# Mutating a minibinder against a RelE family toxin

Target, a type II toxin-antitoxin system RelE family toxin from Cyanophyceae: MTYTLQIPKTVQKQLQKISEPFHGQIIENLQQLKNDPRFGNAIKLKGSEGYRLRVGNYRILYDINDTEETITLRRIAHRREVYRSP

Starting binder, 94 residues: MSLKKIILITKATKKELEEGDDKEVLEYMSPKERKRFEKDVKEFLRRAKEVMKAIKNGADFKEIIKLYRKMKKVYNRIMNALDKAEDKKLEALQ

In silico complex, binder last:
Amino acid sequence: MTYTLQIPKTVQKQLQKISEPFHGQIIENLQQLKNDPRFGNAIKLKGSEGYRLRVGNYRILYDINDTEETITLRRIAHRREVYRSP
Amino acid sequence: MSLKKIILITKATKKELEEGDDKEVLEYMSPKERKRFEKDVKEFLRRAKEVMKAIKNGADFKEIIKLYRKMKKVYNRIMNALDKAEDKKLEALQ
């Protein structure tokens, strides 16, 4: 059973700024996330809600709703920037 | 895995490691961890050049894949070390 992946417009724009090959690597990991929202690279964040997925130098912040079987992306950014204000 | 993809990934990851500034996260590595990280970066760069040279010289695809996998193994070690240091930094900052 796979989860539905929701990518808000703001996150879509963040993803669009990322060049290949990293863009493709992120997409591949997002497909895995739909099958197992807590797979190996995913970590529950401390001190805040949600989860972090690591893809090379990029971080994907997301929420899981097990009742609705949905994953909602919150942010995709380089590891140096993901925890900072823009 | 195509040859085109191997070229793209090898060039992009090489460039990112050469140009990246990881000063802040490196502060959260022990001296031993930092020495290993620096050694691994040098090894990755050597292996990346080796992959590109094999492609340029027309080496067999099986040989190119074997070299690429060895390079990727080193790259994964580097990324794991950076991830661990990042976690230490985040824990220190709460």
């Amino acid at each position: 059973m796979t989860y539905t992946l929701q990518i808000p417009k703001t996150v879509q724009k963040q993803l669009q700024k990322i060049s290949e090959p990293f863009h493709g690597q992120i997409i591949e990991n997002l497909q895995q996330l739909k099958n197992d929202p807590r797979f190996g690279n995913a970590i529950k964040l401390k001190g805040s809600e949600g989860y972090r997925l690591r893809v090379g130098n990029y971080r994907i912040l997301y929420d899981i709703n097990d009742t609705e079987e949905t994953i909602t992306l919150r942010r995709i950014a380089h590891r140096r920037e993901v925890y900072r204000s823009p | 895995m195509s040859l085109k993809k191997i070229i793209l990934i090898t060039k992009a990851t090489k460039k990112e490691l050469e140009e990246g500034d990881d000063k802040e996260v490196l502060e959260y590595m022990s001296p031993k961890e930092r020495k290993r990280f620096e050694k691994d970066v040098k090894e990755f760069l050597r292996r990346a050049k080796e992959v590109m040279k094999a492609i340029k010289n027309g080496a067999d695809f099986k040989e190119i894949i074997k070299l690429y996998r060895k390079m990727k193994k080193v790259y994964n070690r580097i990324m794991n070390a950076l991830d661990k240091a990042e976690d230490k930094k985040l824990e220190a900052l709460q």

The site on the target combined a helical patch (P21, F22, G24, Q25, E28), strand residues (R52, R54, R59, H78) and loop residues (K46, G56, N57, R79, R80, Y83). The binder met it with helix 1, the following loop and helix 4.

All structures and outcomes here were model-based predictions, and none was tested experimentally. Each mutant was built from the incumbent, the best binder so far, and compared with it.

## 1. E16A

Binder E16, in helix 1, packed on target F22 and N57 and hydrogen-bonded to N57 and H78. Carrying E16A, the binder was predicted to attach much less firmly, and the starting design stayed. No reliable pose emerged, probably because alanine lacks glutamate's acidic, hydrogen-bonding tip.

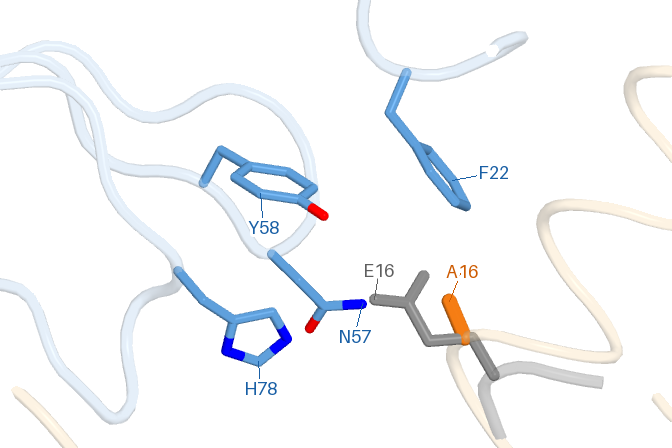
E16A laid onto the earlier pose near target F22, N57 and H78, with the old side chain gray, the new one orange and target residues blue. Only one of the repeated predictions is pictured each time, with dashes for its possible hydrogen bonds; the text counts only contacts that most of the models share.

## 2. G20R

Binder G20, in the loop, only grazed target R80. Introducing G20R sharply decreased predicted affinity, and the mutation was dropped. The mutant could not be placed with confidence. An arginine here may have repelled R80, or the loop may have needed glycine's backbone freedom.

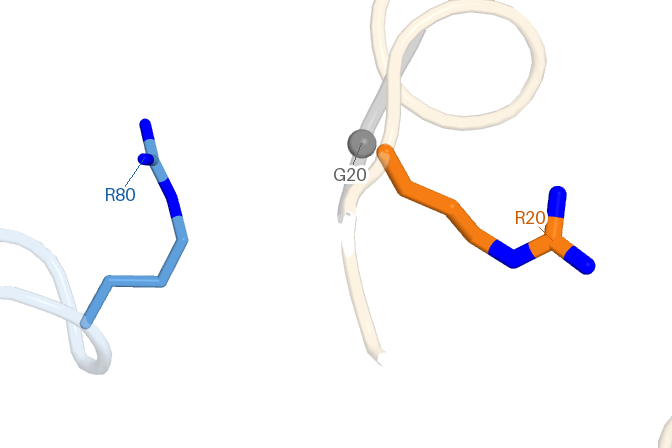
G20R beside target R80.

## 3. E16L

This mutant put leucine in place of binder E16, with its contacts to target F22, N57 and H78. The E16L form was predicted to perform far worse than the incumbent and was discarded. Again there was no dependable pose. Leucine offers more packing surface than alanine, so the shared outcome suggested that the carboxylate mattered more than bulk.

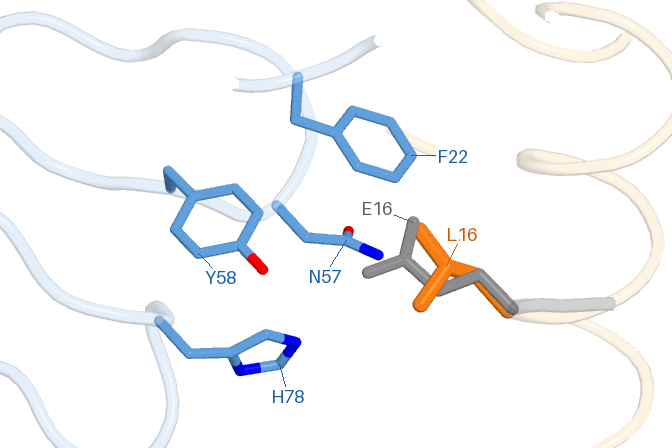
E16L near target F22, N57 and H78.

## 4. Y75R

Binder Y75, in helix 4, made only slight contact with target N57. With Y75R on the binder, predicted binding went up, and this mutant became the incumbent.

The new arginine merely brushed target G56. Binder K5 gained packing on target P21, while binder A12 lost P21, L82 lost R79, and E91 lost its salt bridge to K46. These contacts did not explain the gain.

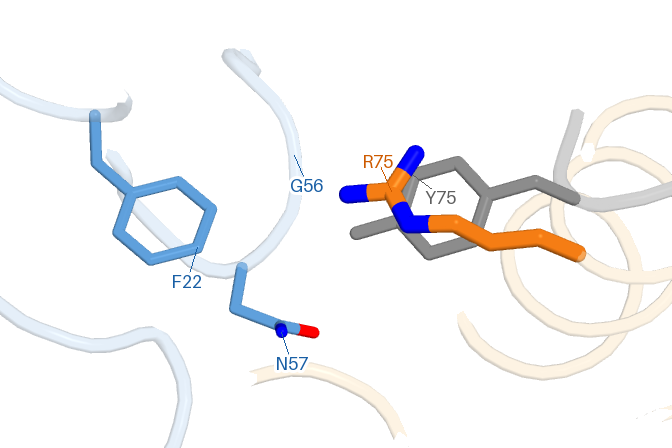
Y75R near target F22, G56 and N57.

## 5. K5R, R75H, M79Q and N80D

In the incumbent, binder K5 in helix 1 packed on target P21. In helix 4, R75 brushed target G56, M79 packed on N57, and N80 had no steady partner. Judged against the incumbent, K5R, R75H, M79Q and N80D together conferred improved predicted binding, and all four were carried forward.

Binder R5 packed on target P21 and formed a salt bridge with E28, and H75 packed on G56. Binder Q79 packed on target R54, made a backbone hydrogen bond with it, and hydrogen-bonded to N57 and R59. Binder D80 formed a salt bridge with R54. Elsewhere, binder L82 regained target R79, D83 moved its packing from R54 to R52, and E86 lost its bridges to R52 and R59. The added polar pairing plausibly suited this arginine-rich face, but no single mutation could be credited.

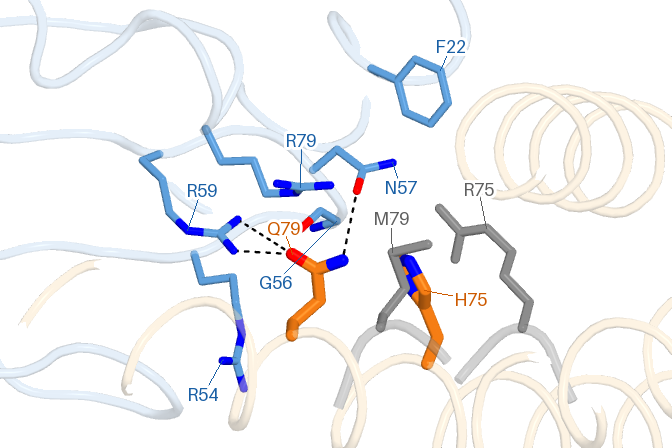
M79Q and R75H near target R54, G56, N57 and R59.

## 6. E16A in the new background

Binder E16 now packed on target N57 and H78, hydrogen-bonded to H78, and formed salt bridges with R79 and R80. Carrying E16A, the binder was expected to attach far less firmly, so the incumbent remained. No trustworthy pose was found. The neighboring contacts had changed, but the apparent need for an acid had not.

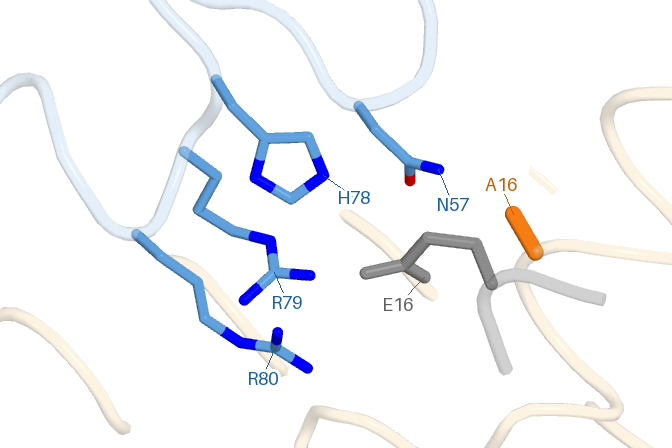
E16A near target N57, H78, R79 and R80.

## 7. E16D

Aspartate shortened binder E16 by one methylene, at its position against target N57, H78, R79 and R80. Introducing E16D increased predicted affinity, and the mutant took over as incumbent.

D16 gave up the packing on N57 and H78 but kept the H78 hydrogen bond and the salt bridges to R79 and R80, adding a backbone hydrogen bond with R80. The shorter side chain may have let the chains sit closer while holding the charge in place with less flexibility.

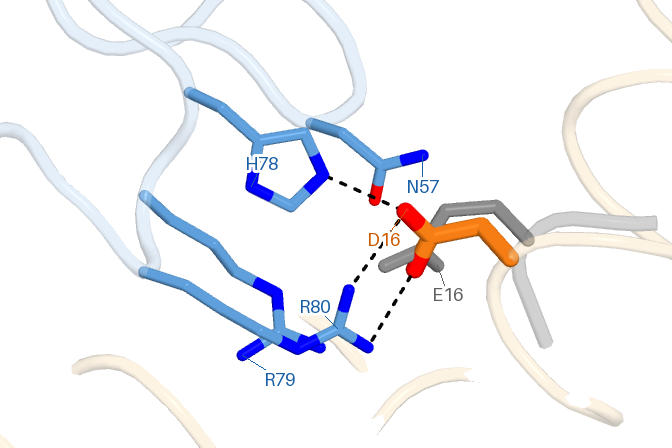
E16D near target N57, H78, R79 and R80.

## 8. D80E

Binder D80, in helix 4, formed a salt bridge with target R54. The D80E form performed far worse than the incumbent in the prediction and was set aside.

E80 found no steady partner. Binder R5 lost target P21 and E28, and D16 lost its bridge to R79. New contacts appeared from binder L8 to target E20, D16 to N57, and D83 to R54. Since the charge was unchanged, the extra length probably fitted poorly and disturbed the wider interface.

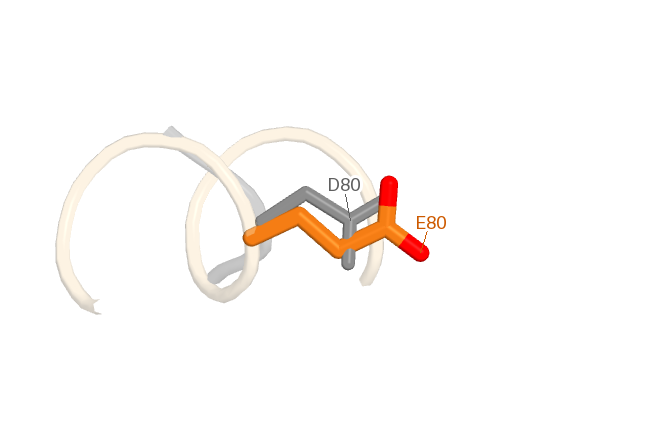
D80E with the old binder laid onto the new pose and no target residue close enough to draw.

## 9. D22Y, D80G, L82V and D87E

Binder D22, in the loop, formed salt bridges with target R79 and R80. In helix 4, D80 paired with target R54, L82 packed on R79, and D87 paired with R52. Judged against the incumbent, D22Y, D80G, L82V and D87E conferred greatly diminished predicted binding, and none was kept.

The complex had no convincing pose. Removing acids that faced arginines was a likely cause, and glycine can also destabilize a helix, but the individual effects could not be separated.

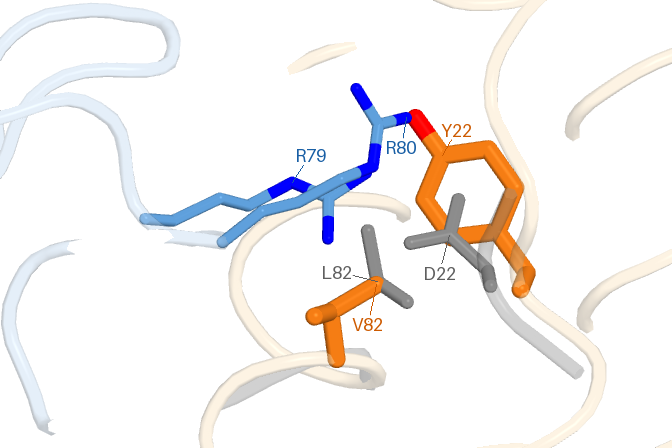
D22Y and L82V laid onto the earlier pose near target R79 and R80.

## 10. D22E, D83W, D87Y and L90F

Binder D22 paired with target R79 and R80. In helix 4, D83 packed on target R52 and formed salt bridges with R54 and R59, D87 paired with R52, and L90 packed on Y83. Carrying D22E, D83W, D87Y and L90F, the binder was predicted to attach much less firmly, and the set was rejected.

The binder adopted a different pose, in which E22 had no steady contact. Binder W83 packed on target L5, I7, I27, L30, Q31 and K34, hydrogen-bonding to Q31. Binder Y87 packed on target I27, E28 and Q31, hydrogen-bonding to E28, and F90 lay against G24, I27 and E28. The aromatics as a group apparently steered helix 4 to a greasier surface, where extensive packing did not make up for the lost charge pairs.

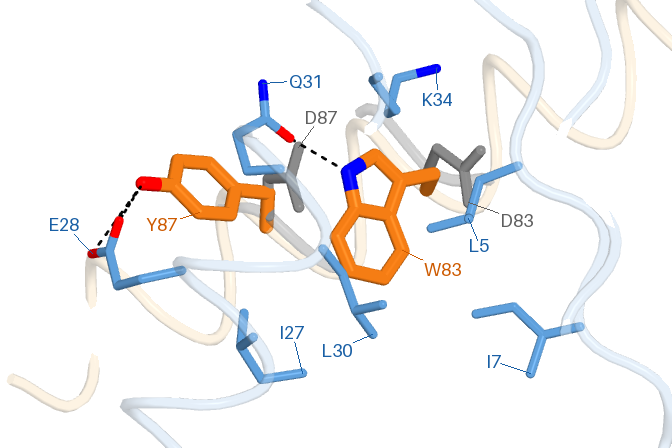
D83W and D87Y near target I27, E28 and Q31, with the old binder laid onto the new pose.

## 11. L8R

Binder L8, in helix 1, packed on target P21. Introducing L8R left predicted affinity essentially unchanged, so leucine stayed.

R8 still packed on P21, while binder I9 gained packing on target F22 and E91 on K46. Arginine's aliphatic stem could presumably stand in for leucine against the proline ring.

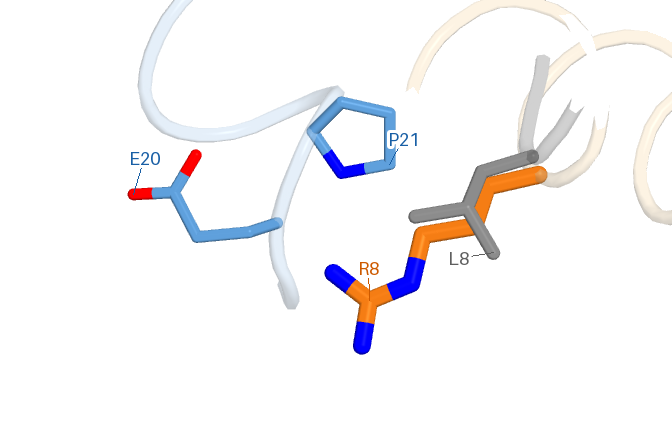
L8R near target E20 and P21.

## 12. D83A

Binder D83 packed on target R52 and formed salt bridges with R54 and R59. The D83A form was computed to perform far worse than the incumbent and was dropped. No reliable pose remained. As a lone mutation, it implicated D83 directly, most likely as the counter-charge for this cluster of strand arginines.

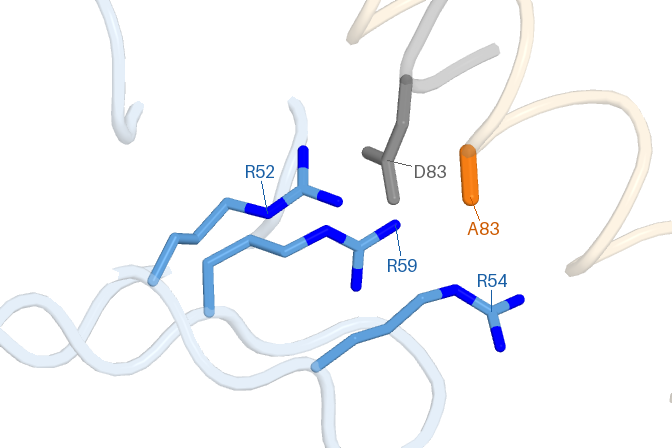
D83A near target R52, R54 and R59.

## 13. D87M

Binder D87, a helical turn beyond D83, formed a salt bridge with target R52. With D87M on the binder, predicted binding went steeply down, and aspartate was retained.

M87 packed on target Y83 instead. Binder D83 picked up a bridge to R52, and Q79 a hydrogen bond to target R79. Neither these nor the hydrophobic contact seemed to replace an acid at 87.

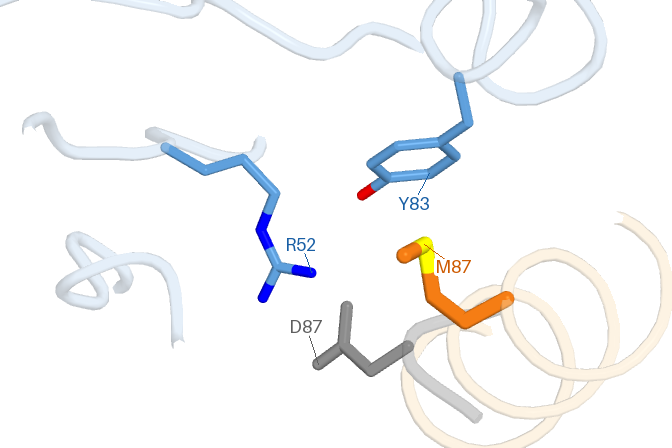
D87M near target R52 and Y83.

## 14. I9S

Binder I9, in helix 1, packed on target P21. Judged against the incumbent, I9S conferred no appreciable change in predicted binding and was not adopted.

S9 only skimmed target P21 and F22. Losing this packing at little cost suggested that position 9 contributed little.

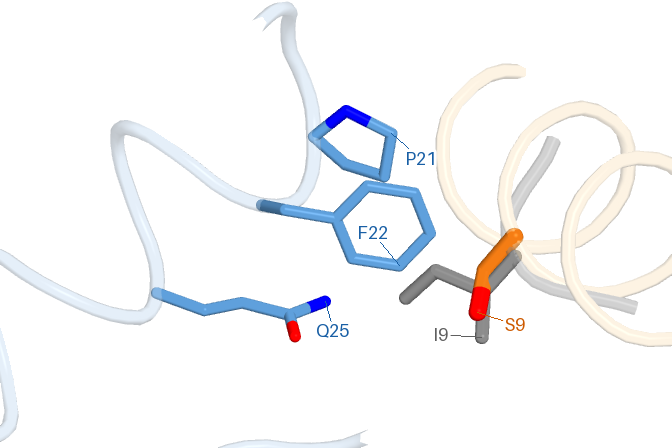
I9S near target P21, F22 and Q25.

## 15. D22A

Binder D22 shared target R79 and R80 with D16, forming salt bridges with both arginines. Carrying D22A, the binder was expected to attach far less firmly, and the incumbent stood.

A22 made only glancing contact with R79. Binder D21 stepped in with a salt bridge and a backbone hydrogen bond to R79, and I9 gained packing on target F22. However, D16 lost its bridge to R79 and its backbone hydrogen bond with R80. D22 therefore seemed to help position these arginines for D16, a job the neighboring aspartate could not take over.

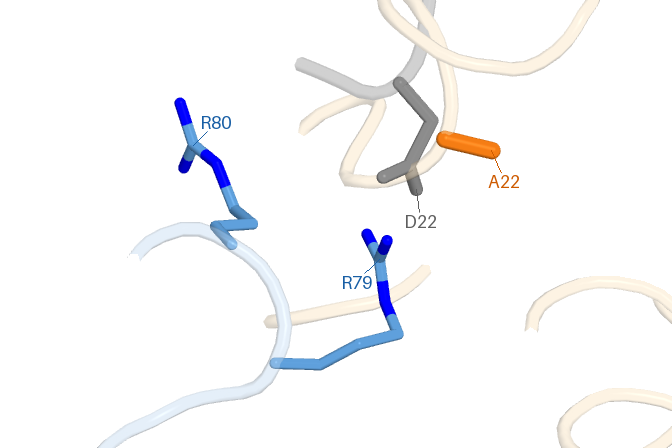
D22A near target R79 and R80.

## 16. D80P

Proline replaced binder D80, the helix 4 partner of target R54. Introducing D80P greatly decreased predicted affinity, and it was discarded.

P80 had no steady contact, and the pose shifted. Binder R5 lost target P21 and E28, and L8 lost P21. Binder D16 gained a hydrogen bond to target N57, D83 packing on R54, and E86 a bridge to R59. Proline lacks both the charge and the backbone NH that a helix uses, so it may have distorted helix 4 as well as breaking the bridge.

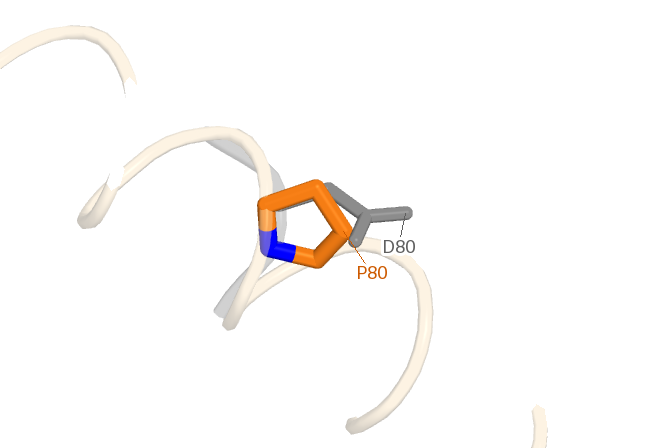
D80P with the old binder laid onto the new pose and no target residue close enough to draw.

## 17. D16N

Binder D16 hydrogen-bonded to target H78, formed salt bridges with R79 and R80, and made a backbone hydrogen bond with R80. The D16N form was predicted to perform far worse than the incumbent and was not kept.

N16 packed on target N57, hydrogen-bonded to H78 and R80, and kept the backbone bond, but the salt bridges were gone. Binder R5 also lost its packing on target P21. Asparagine is nearly aspartate's shape without its charge, so this was the clearest sign that hydrogen bonding alone was not enough here.

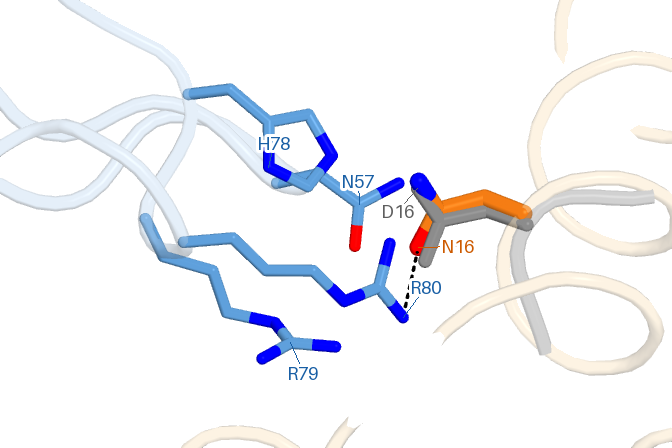
D16N near target N57, H78, R79 and R80.

## The best design

The best design was mutant 7, which differed from the start by K5R, E16D, Y75H, M79Q and N80D. Its interface was modelled with confidence, and its predicted binding was far better than that of the starting binder.

Final sequence: MSLKRIILITKATKKDLEEGDDKEVLEYMSPKERKRFEKDVKEFLRRAKEVMKAIKNGADFKEIIKLYRKMKKVHNRIQDALDKAEDKKLEALQ

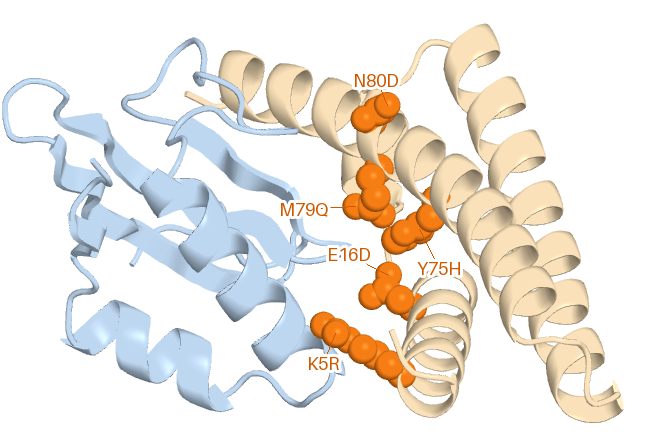
The whole final complex, with the target pale blue, the binder pale orange and side chains that differ from the start as orange spheres.

## What this target wants from a binder

Above all, the predictions favored well-placed acids against two groups of target arginines. Binder positions 16 and 22 served target R79 and R80, with 16 also hydrogen-bonding to H78. Aspartate did better than glutamate at 16, and every uncharged replacement did far worse. On helix 4, aspartates at 80, 83 and 87 served target R52, R54 and R59. Length appeared to matter as well as charge, since glutamate could not replace aspartate at 80.

Binder R5, H75 and Q79 belonged to the favored design, facing target E28, G56 and the R54, N57 and R59 group, respectively, although their separate contributions were never isolated. The packing on target P21 was more forgiving, tolerating arginine at binder position 8 or serine at 9.

The predictions disfavored arginine in place of binder G20, proline within helix 4 at position 80, and trading the interface aspartates for neutral or hydrophobic side chains, even when those made new contacts.